Q: How does a nanobody grip a surface where greasy side chains lie among charges and exposed backbone? That is the problem at this site on the divalent-cation tolerance protein CutA, since any polar group that loses its water needs a new partner.

The target is: MATTTGTGESATTGGEYSVAFVTTPDSAVATKLARQLVERKLVACVNIIPGLTSIYAWEDKVNEDPEVLMMIKTRTARVEEVIRFVRESHPYSVAEVIAMPIAAGNAPYLDWIGKTVPGGGAGTV

The starting nanobody is: EVQLLESGGGLVQPGGSLRLSCAASGFTFSSYFMSWVRQAPGKGPEWVSGISASGSITYYARSVEGRFTISRDNSKNTLYLQMNSLRAEDTAVYYCAKGGPGPGPSHFLYFDHRGQGTLVTVSS

The two are predicted to dock like this:
């Protein structure tokens, strides 16, 4: 639940909502993951951003790969489920899935995330 | 210990079909992404197809999309590859692998575990 603290439609959150990032080898993989995440109601929205160049060290070599970035918006309570889903479904053996809380945002948009993504319950132990 | 045993390879004419199987043991099969990798004579390994732990998402290399179908039966700990419309360039040893390629598209050689492979020969 977002708490409105300023004027107008802005809200400062207590960390109830998060943005997560996932990299994929191409848009087809990103689209497949994104559709499943949304259809399962694990996330509210995934932006698929092409044109990423990833530079990283692996096995003592510097690699340079074209990739795609997924920007995911969801409830913080669902982030662990998102990480597990991506780990189990992503073609990379060491997939990038990282998240951070949203500190503030447009209150109607944050409310929409909350209405779209049920509170955590499924798959939680 | 992880064990992967491929079967179903053989000699087939172009345009033919084969179904590969991989029996898995020594790990919780239903919790892992699984892949098929092939290696043609004199060439490096090529990732062919992958499937999510649940089986709900499948992935294919462009060279096989539309012709090959990956599937899994988590109750039998078995991975499958249905290969249709086979071509000479599909000739290779096919390996079942736990997991996907490494952290990027350039690292198809990095698999924690793979089987001993099954030979598919497509000959006119």
């Amino acid at each position: 639940m977002a708490t409105t603290t300023g004027t107008g439609e802005s809200a400062t959150t207590g960390g109830e909502y998060s943005v997560a990032f996932v990299t994929t080898p191409d848009s087809a993989v990103a689209t497949k993951l994104a559709r499943q995440l949304v259809e399962r109601k694990l996330v509210a929205c995934v932006n698929i951003i092409p044109g990423l160049t990833s530079i990283y060290a692996w096995e003592d070599k510097v690699n340079e790969d074209p990739e795609v970035l997924m920007m995911i918006k969801t409830r913080t309570a669902r982030v662990e489920e998102v990480i597990r889903f991506v780990r189990e479904s992503h073609p990379y053996s060491v997939a990038e899935v990282i998240a951070m809380p949203i500190a503030a945002g447009n209150a109607p948009y944050l409310d929409w995330i909350g209405k779209t993504v049920p509170g955590g319950g499924a798959g939680t132990v | 210990e992880v064990q992967l045993l491929e079967s179903g390879g053989g000699l087939v004419q172009p345009g033919g079909s084969l179904r590969l199987s991989c029996a898995a043991s020594g790990f919780t099969f239903s919790s892992y992404f699984m892949s098929w990798v092939r290696q043609a004579p004199g060439k490096g390994p090529e990732w062919v197809s992958g499937i999510s732990a649940s089986g709900s998402i499948t992935y294919y290399a462009r060279s096989v999309e539309g012709r090959f179908t990956i599937s899994r039966d988590n109750s039998k700990n078995t991975l499958y590859l249905q290969m249709n419309s086979l071509r000479a360039e599909d000739t290779a040893v096919y390996y079942c692998a736990k997991g996907g390629p490494g952290p990027g598209p350039s690292h198809f050689l990095y698999f924690d575990h793979r089987g001993q492979g099954t030979l598919v020969t497509v000959s006119s």

A: It has to match both shape and hydrogen bonding. Every structure and outcome here comes from computation, not measurement. Residues are numbered sequentially along each chain, not by an antibody scheme, and all mutations are in the nanobody.

Q: What do P101G and P105N do together in CDR3?

A: Pro101 hydrogen-bonds through its backbone to target Ser93, and Pro105 rests against target Asp65 and Tyr92. The pair is predicted to boost binding and becomes the baseline, the design that further mutations build on. Both new residues only graze the target, so contacts do not explain the gain. Removing two rigid prolines may let the loop settle more comfortably.

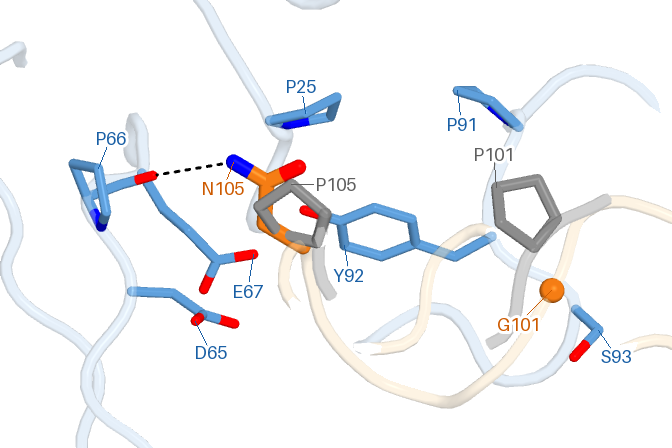
P101G and P105N near target Asp65, Tyr92 and Ser93, with old side chains gray, new ones orange and target residues blue. Here and below, any dashes link polar atoms that lie close in one sampled model; some don't hold up in repeat predictions, and the text doesn't count them.

Q: What about S54D in CDR2?

A: Ser54 lightly brushes target Arg40. The variant shows a large predicted loss and is set aside. It has no reliable bound model, and the old contacts do not explain why an acid fares badly beside a positive charge.

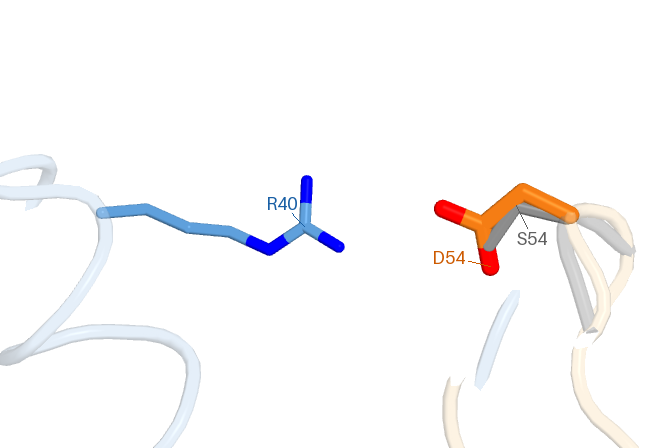
S54D overlaid on the baseline pose beside target Arg40.

Q: And T58S in CDR2 with G104A in CDR3?

A: The Thr58 backbone hydrogen-bonds to target Lys32, while Gly104 skims target Tyr56 and Asp65. These mutations are predicted to diminish binding sharply, so the baseline stays. No dependable pose emerges. Serine could make the same backbone bond, so the cause may be loop shape, altered by losing either threonine's branch or glycine's flexibility.

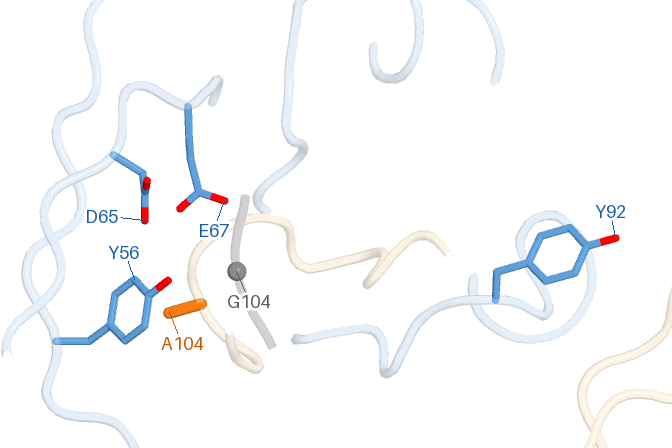
G104A with target Tyr56, Asp65, Glu67 and Tyr92.

Q: How does S54V fare alongside S106A?

A: Ser54 just reaches target Arg40, and Ser106 in CDR3 has no lasting partner. The predicted loss is large, and the variant cannot be placed with confidence. Both mutations remove a hydroxyl, which might matter for loop shape or solvation, but such sparse contacts offer no clear explanation.

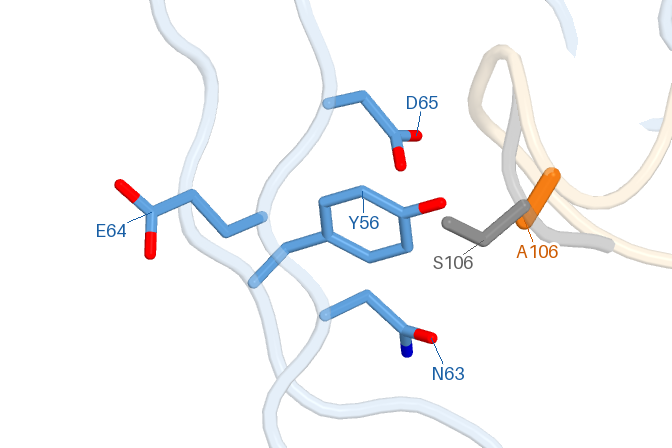
S106A near target Tyr56, Asn63, Glu64 and Asp65.

Q: What happens with Y59F?

A: Tyr59, at the end of CDR2, lies against target Val29, Lys32 and Pro91 and hydrogen-bonds to the backbone of target Ser89. Phenylalanine is predicted to diminish binding greatly, leaving the baseline unchanged. The pose is uncertain, but only the hydroxyl is removed, which suggests that its bond helps anchor the ring.

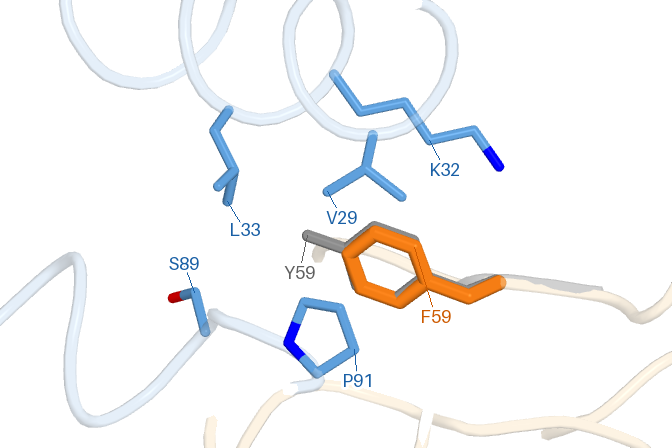
Y59F among target Val29, Lys32, Leu33, Ser89 and Pro91.

Q: Suppose F33I is paired with S56V?

A: Phe33 in CDR1 covers target Ser89, His90 and Pro91, and Ser56 in CDR2 hydrogen-bonds to target Arg40. A large predicted loss follows, with no trustworthy pose. Isoleucine lacks the flat aromatic face and valine lacks the hydroxyl, so either could be responsible.

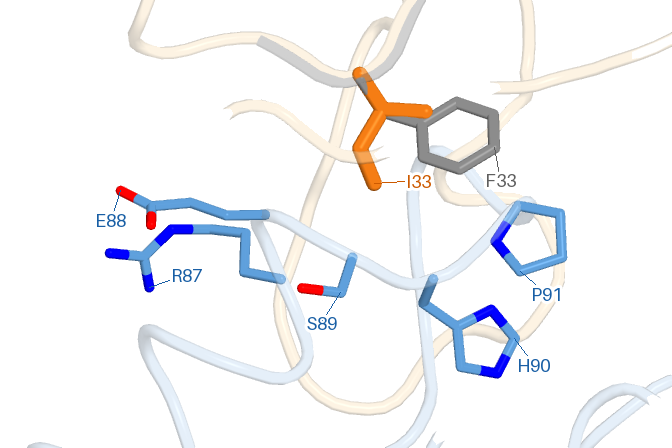
F33I overlaid on the baseline pose along target Arg87 to Pro91.

Q: What does N105Q do?

A: Asn105 makes only glancing contact with target Asp65, Pro66 and Tyr92. Lengthening it is predicted to diminish binding, so asparagine stays. Gln105 does reach the backbone of target Pro25 with a hydrogen bond, and it leans on target Asp65. Perhaps those contacts fail to repay the cost of ordering and desolvating a longer side chain.

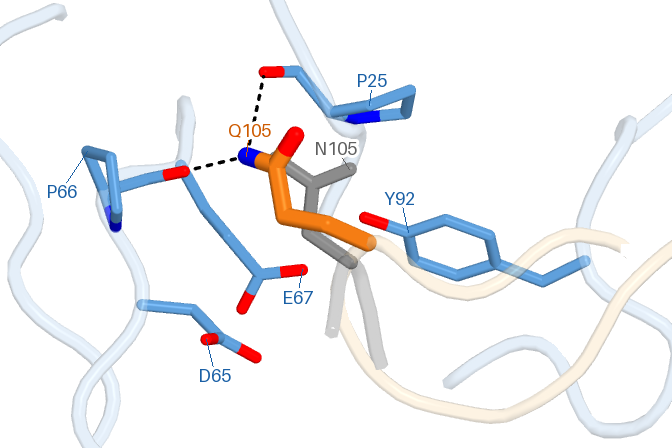
N105Q with target Pro25, Asp65, Pro66 and Tyr92.

Q: How about Y59F together with Y110H?

A: Tyr59 has its ring contacts and its bond to target Ser89, whereas Tyr110 in CDR3 has no consistent contact. The result is a predicted loss, and neither mutation is kept. Phe59 sits against target Val29, Lys32 and Leu33 but gives up target Ser89 and Pro91, again pointing to the hydroxyl. His110 finds no steady partner, so contacts do not explain why the loss is milder than with Y59F alone.

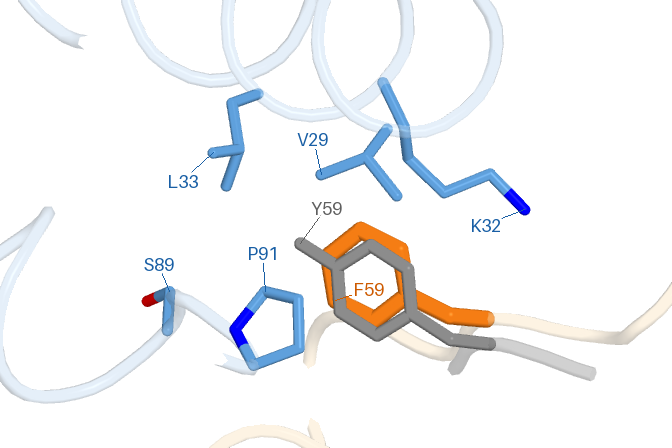
Y59F beside target Val29, Lys32, Leu33, Ser89 and Pro91.

Q: What comes of G100S and G101I?

A: Both CDR3 glycines lie loosely over target Pro91, Tyr92 and Ser93. Replacing them is predicted to diminish binding, and the baseline holds. Ser100 hydrogen-bonds to the backbone of that stretch and presses on target Pro91, while the Ile101 backbone bonds to target Pro91 and Ser93. The added bonds may come at the price of strain in the loop.

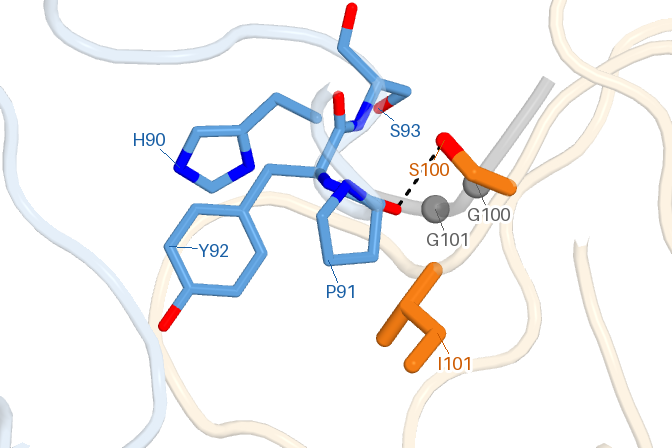
G100S and G101I along target His90 to Ser93.

Q: And S52G with Y59W?

A: In CDR2, Ser52 rests on target Ser89, the residue whose backbone Tyr59 bonds to. This variant brings a large predicted loss and has no convincing placement. Tryptophan is bulkier and probably cannot reproduce tyrosine's bond, while glycine removes a small contact and may loosen the loop.

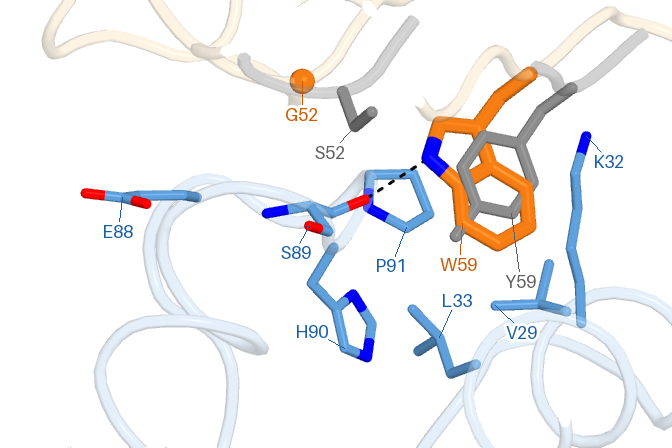
S52G and Y59W with target Val29, Lys32, Ser89 and Pro91.

Q: What if Y59V accompanies G100S?

A: Tyr59 spans target Val29, Lys32, Ser89 and Pro91, and Gly100 brushes target Pro91 to Ser93. The combination is predicted to diminish binding steeply, with the pose unresolved. Valine has neither ring nor hydroxyl, a plausible cause, although Ser100 may contribute.

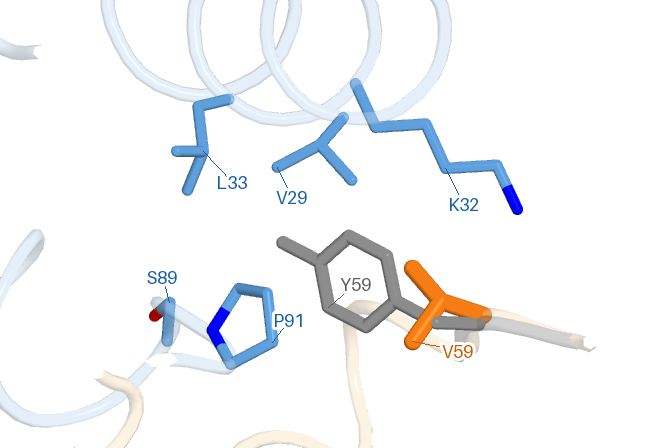
Y59V overlaid on the baseline pose near target Val29, Lys32, Ser89 and Pro91.

Q: How do A53G and I57Y turn out in CDR2?

A: Ala53 touches target Glu88 and pairs with its backbone. Ile57 nestles among target Lys32, Leu33, Gln36 and Phe85. There is a large predicted loss and no reliable pose. Tyrosine may be too big for that space between helices, and glycine may weaken the backbone pairing by adding flexibility.

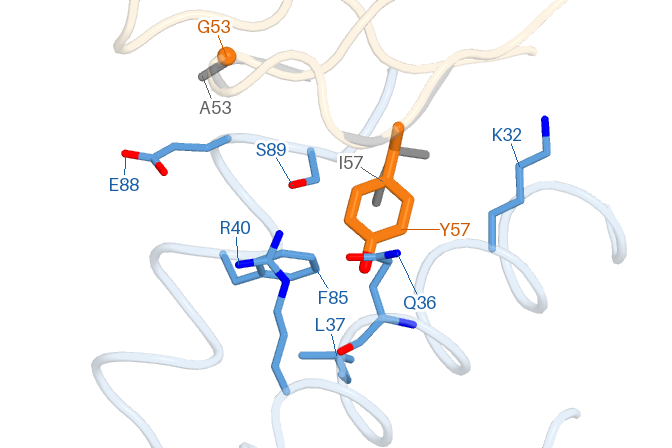
A53G and I57Y overlaid on the baseline pose with target Lys32, Gln36, Phe85 and Glu88.

Q: What about S52L and I57L?

A: Ser52 sits against target Ser89, and Ile57 fills the helical patch around target Leu33 and Phe85. The leucines are predicted to diminish binding strongly, so the baseline still carries only P101G and P105N. Without a credible pose, the reasons are guesses: Leu52 may crowd a tight spot, or Leu57 may branch in an unsuitable place.

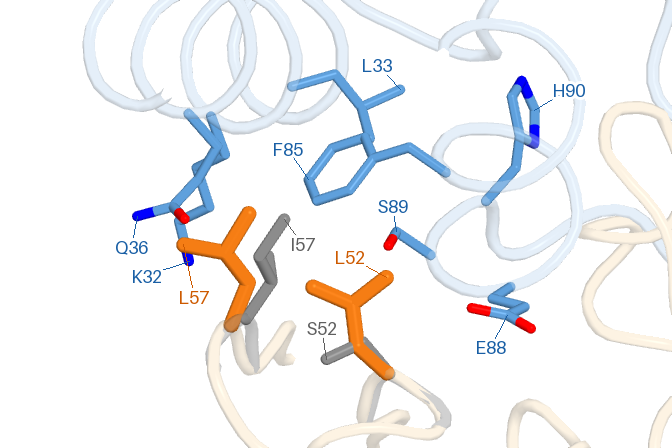
S52L and I57L overlaid on the baseline pose with target Leu33, Gln36, Phe85 and Ser89.

Q: What do G101L and S106R do?

A: Gly101 skims target Pro91 to Ser93, and Ser106 has no stable contact. Together they give a predicted gain, making this the new baseline. Leu101 pairs backbone to backbone with target Pro91 and Ser93. Arg106 has no steady partner, but the backbone of nanobody Pro103 gains a hydrogen bond to target Tyr56. The loop may be better seated, though neither mutation can take sole credit, and Ile101 makes similar bonds in a variant that loses ground.

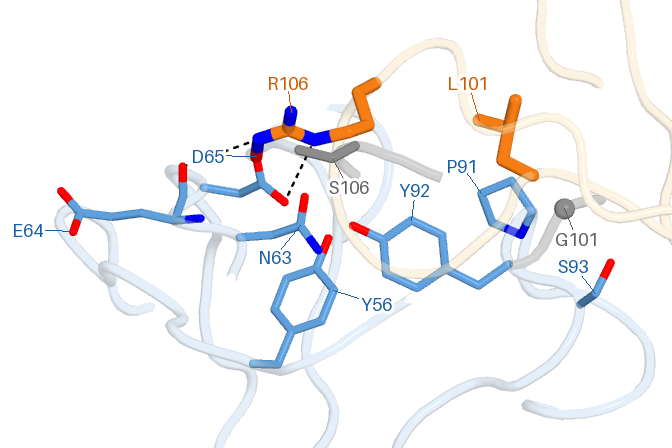
G101L and S106R with target Tyr56, Asp65, Pro91 and Ser93.

Q: From there, what does L101D do?

A: Leu101 holds target Pro91 and Ser93 through its backbone. Aspartate causes a large predicted loss, so leucine stays. No firm pose is available, but the side chain evidently matters even where the bonds are made by backbone. A charge may be costly to shield from water here, or it may bend the loop differently.

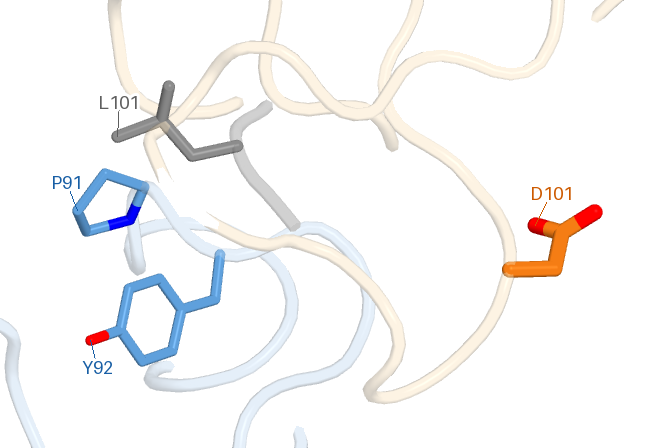
L101D overlaid on the baseline pose beside target Pro91 and Tyr92.

Q: And S54D on this baseline?

A: Ser54 still only brushes target Arg40. Here the mutation is predicted to boost binding, and it joins the baseline. Asp54 forms a salt bridge with target Arg40, although nanobody Pro103 loses its contacts with target Tyr56 and Trp58. The same mutation gives a large predicted loss without Leu101 and Arg106, so the charge pair may pay off only when CDR3 supports a suitable pose.

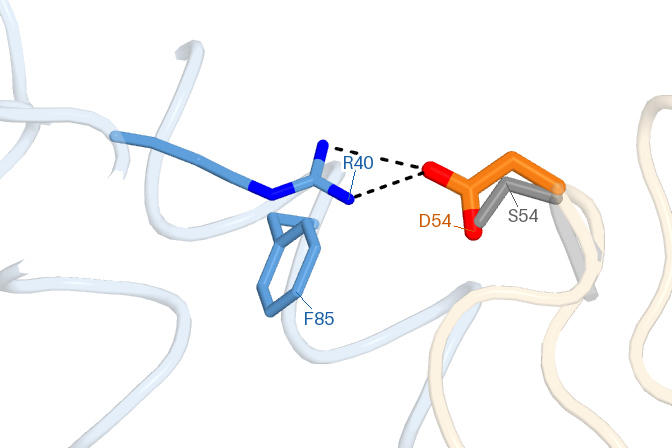
S54D with target Arg40 and Phe85.

Q: How does S31W fare with R106E?

A: Ser31 in CDR1 grazes target Glu88, and in this baseline Arg106 hydrogen-bonds to target Tyr56. The predicted loss is large, and the pair is dropped. Trp31 still hardly meets target Glu88, and Glu106 has no lasting contact, though nanobody Pro103 returns to target Trp58. Losing the arginine's bond, or placing an acid near target Glu64 and Asp65, could be the cause, but the tryptophan cannot be ruled out.

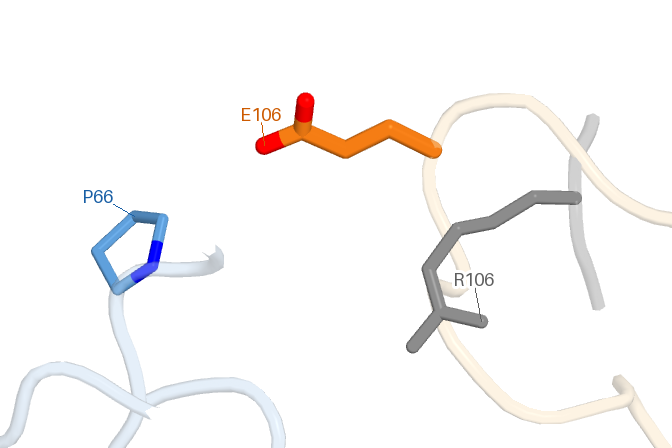
R106E near target Pro66, with the baseline nanobody overlaid on the variant's pose.

Q: Which design comes out best overall?

A: The one carrying S54D, P101L, P105N and S106R. It shows a large predicted gain over the start, and its interface is modelled with confidence.

Its sequence is: EVQLLESGGGLVQPGGSLRLSCAASGFTFSSYFMSWVRQAPGKGPEWVSGISADGSITYYARSVEGRFTISRDNSKNTLYLQMNSLRAEDTAVYYCAKGGLGPGNRHFLYFDHRGQGTLVTVSS

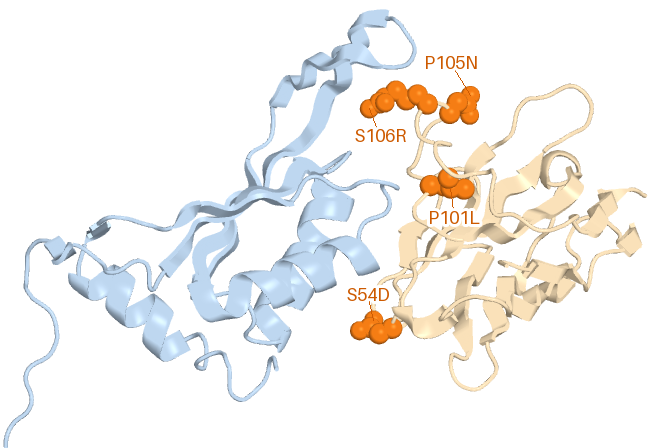
The whole final complex, with the target pale blue, the nanobody pale orange and side chains that differ from the start as orange spheres.

Q: So what does this target want from a binder?

A: The predictions favor a closely fitted CDR1 and CDR2 core. Tyrosine at 59 has the clearest support, with its ring on target Val29, Lys32 and Pro91 and its hydroxyl bonded to the backbone of target Ser89. Around it, aromatic Phe33 covers target Glu88 to Pro91, branched Ile57 fits between the helices, and small Ser52 and Ala53 lie close against the surface. The Thr58 backbone holds target Lys32. These neighbors change only in pairs, so their individual needs are less certain.

At target Arg40, the predictions favor a hydroxyl at 56 and an acid at 54, the latter only alongside Leu101 and Arg106. In that CDR3, the Leu101 backbone pairs with target Pro91, Arg106 bonds to target Tyr56 and Tyr110 rests on target Ser93.

They disfavor replacing Tyr59, reshaping the core side chains, or putting aspartate at 101, glutamine at 105 or possibly an acid at 106. Extra hydrogen bonds alone do not ensure a predicted gain, and a mutation's value in one loop can depend on the sequence of another.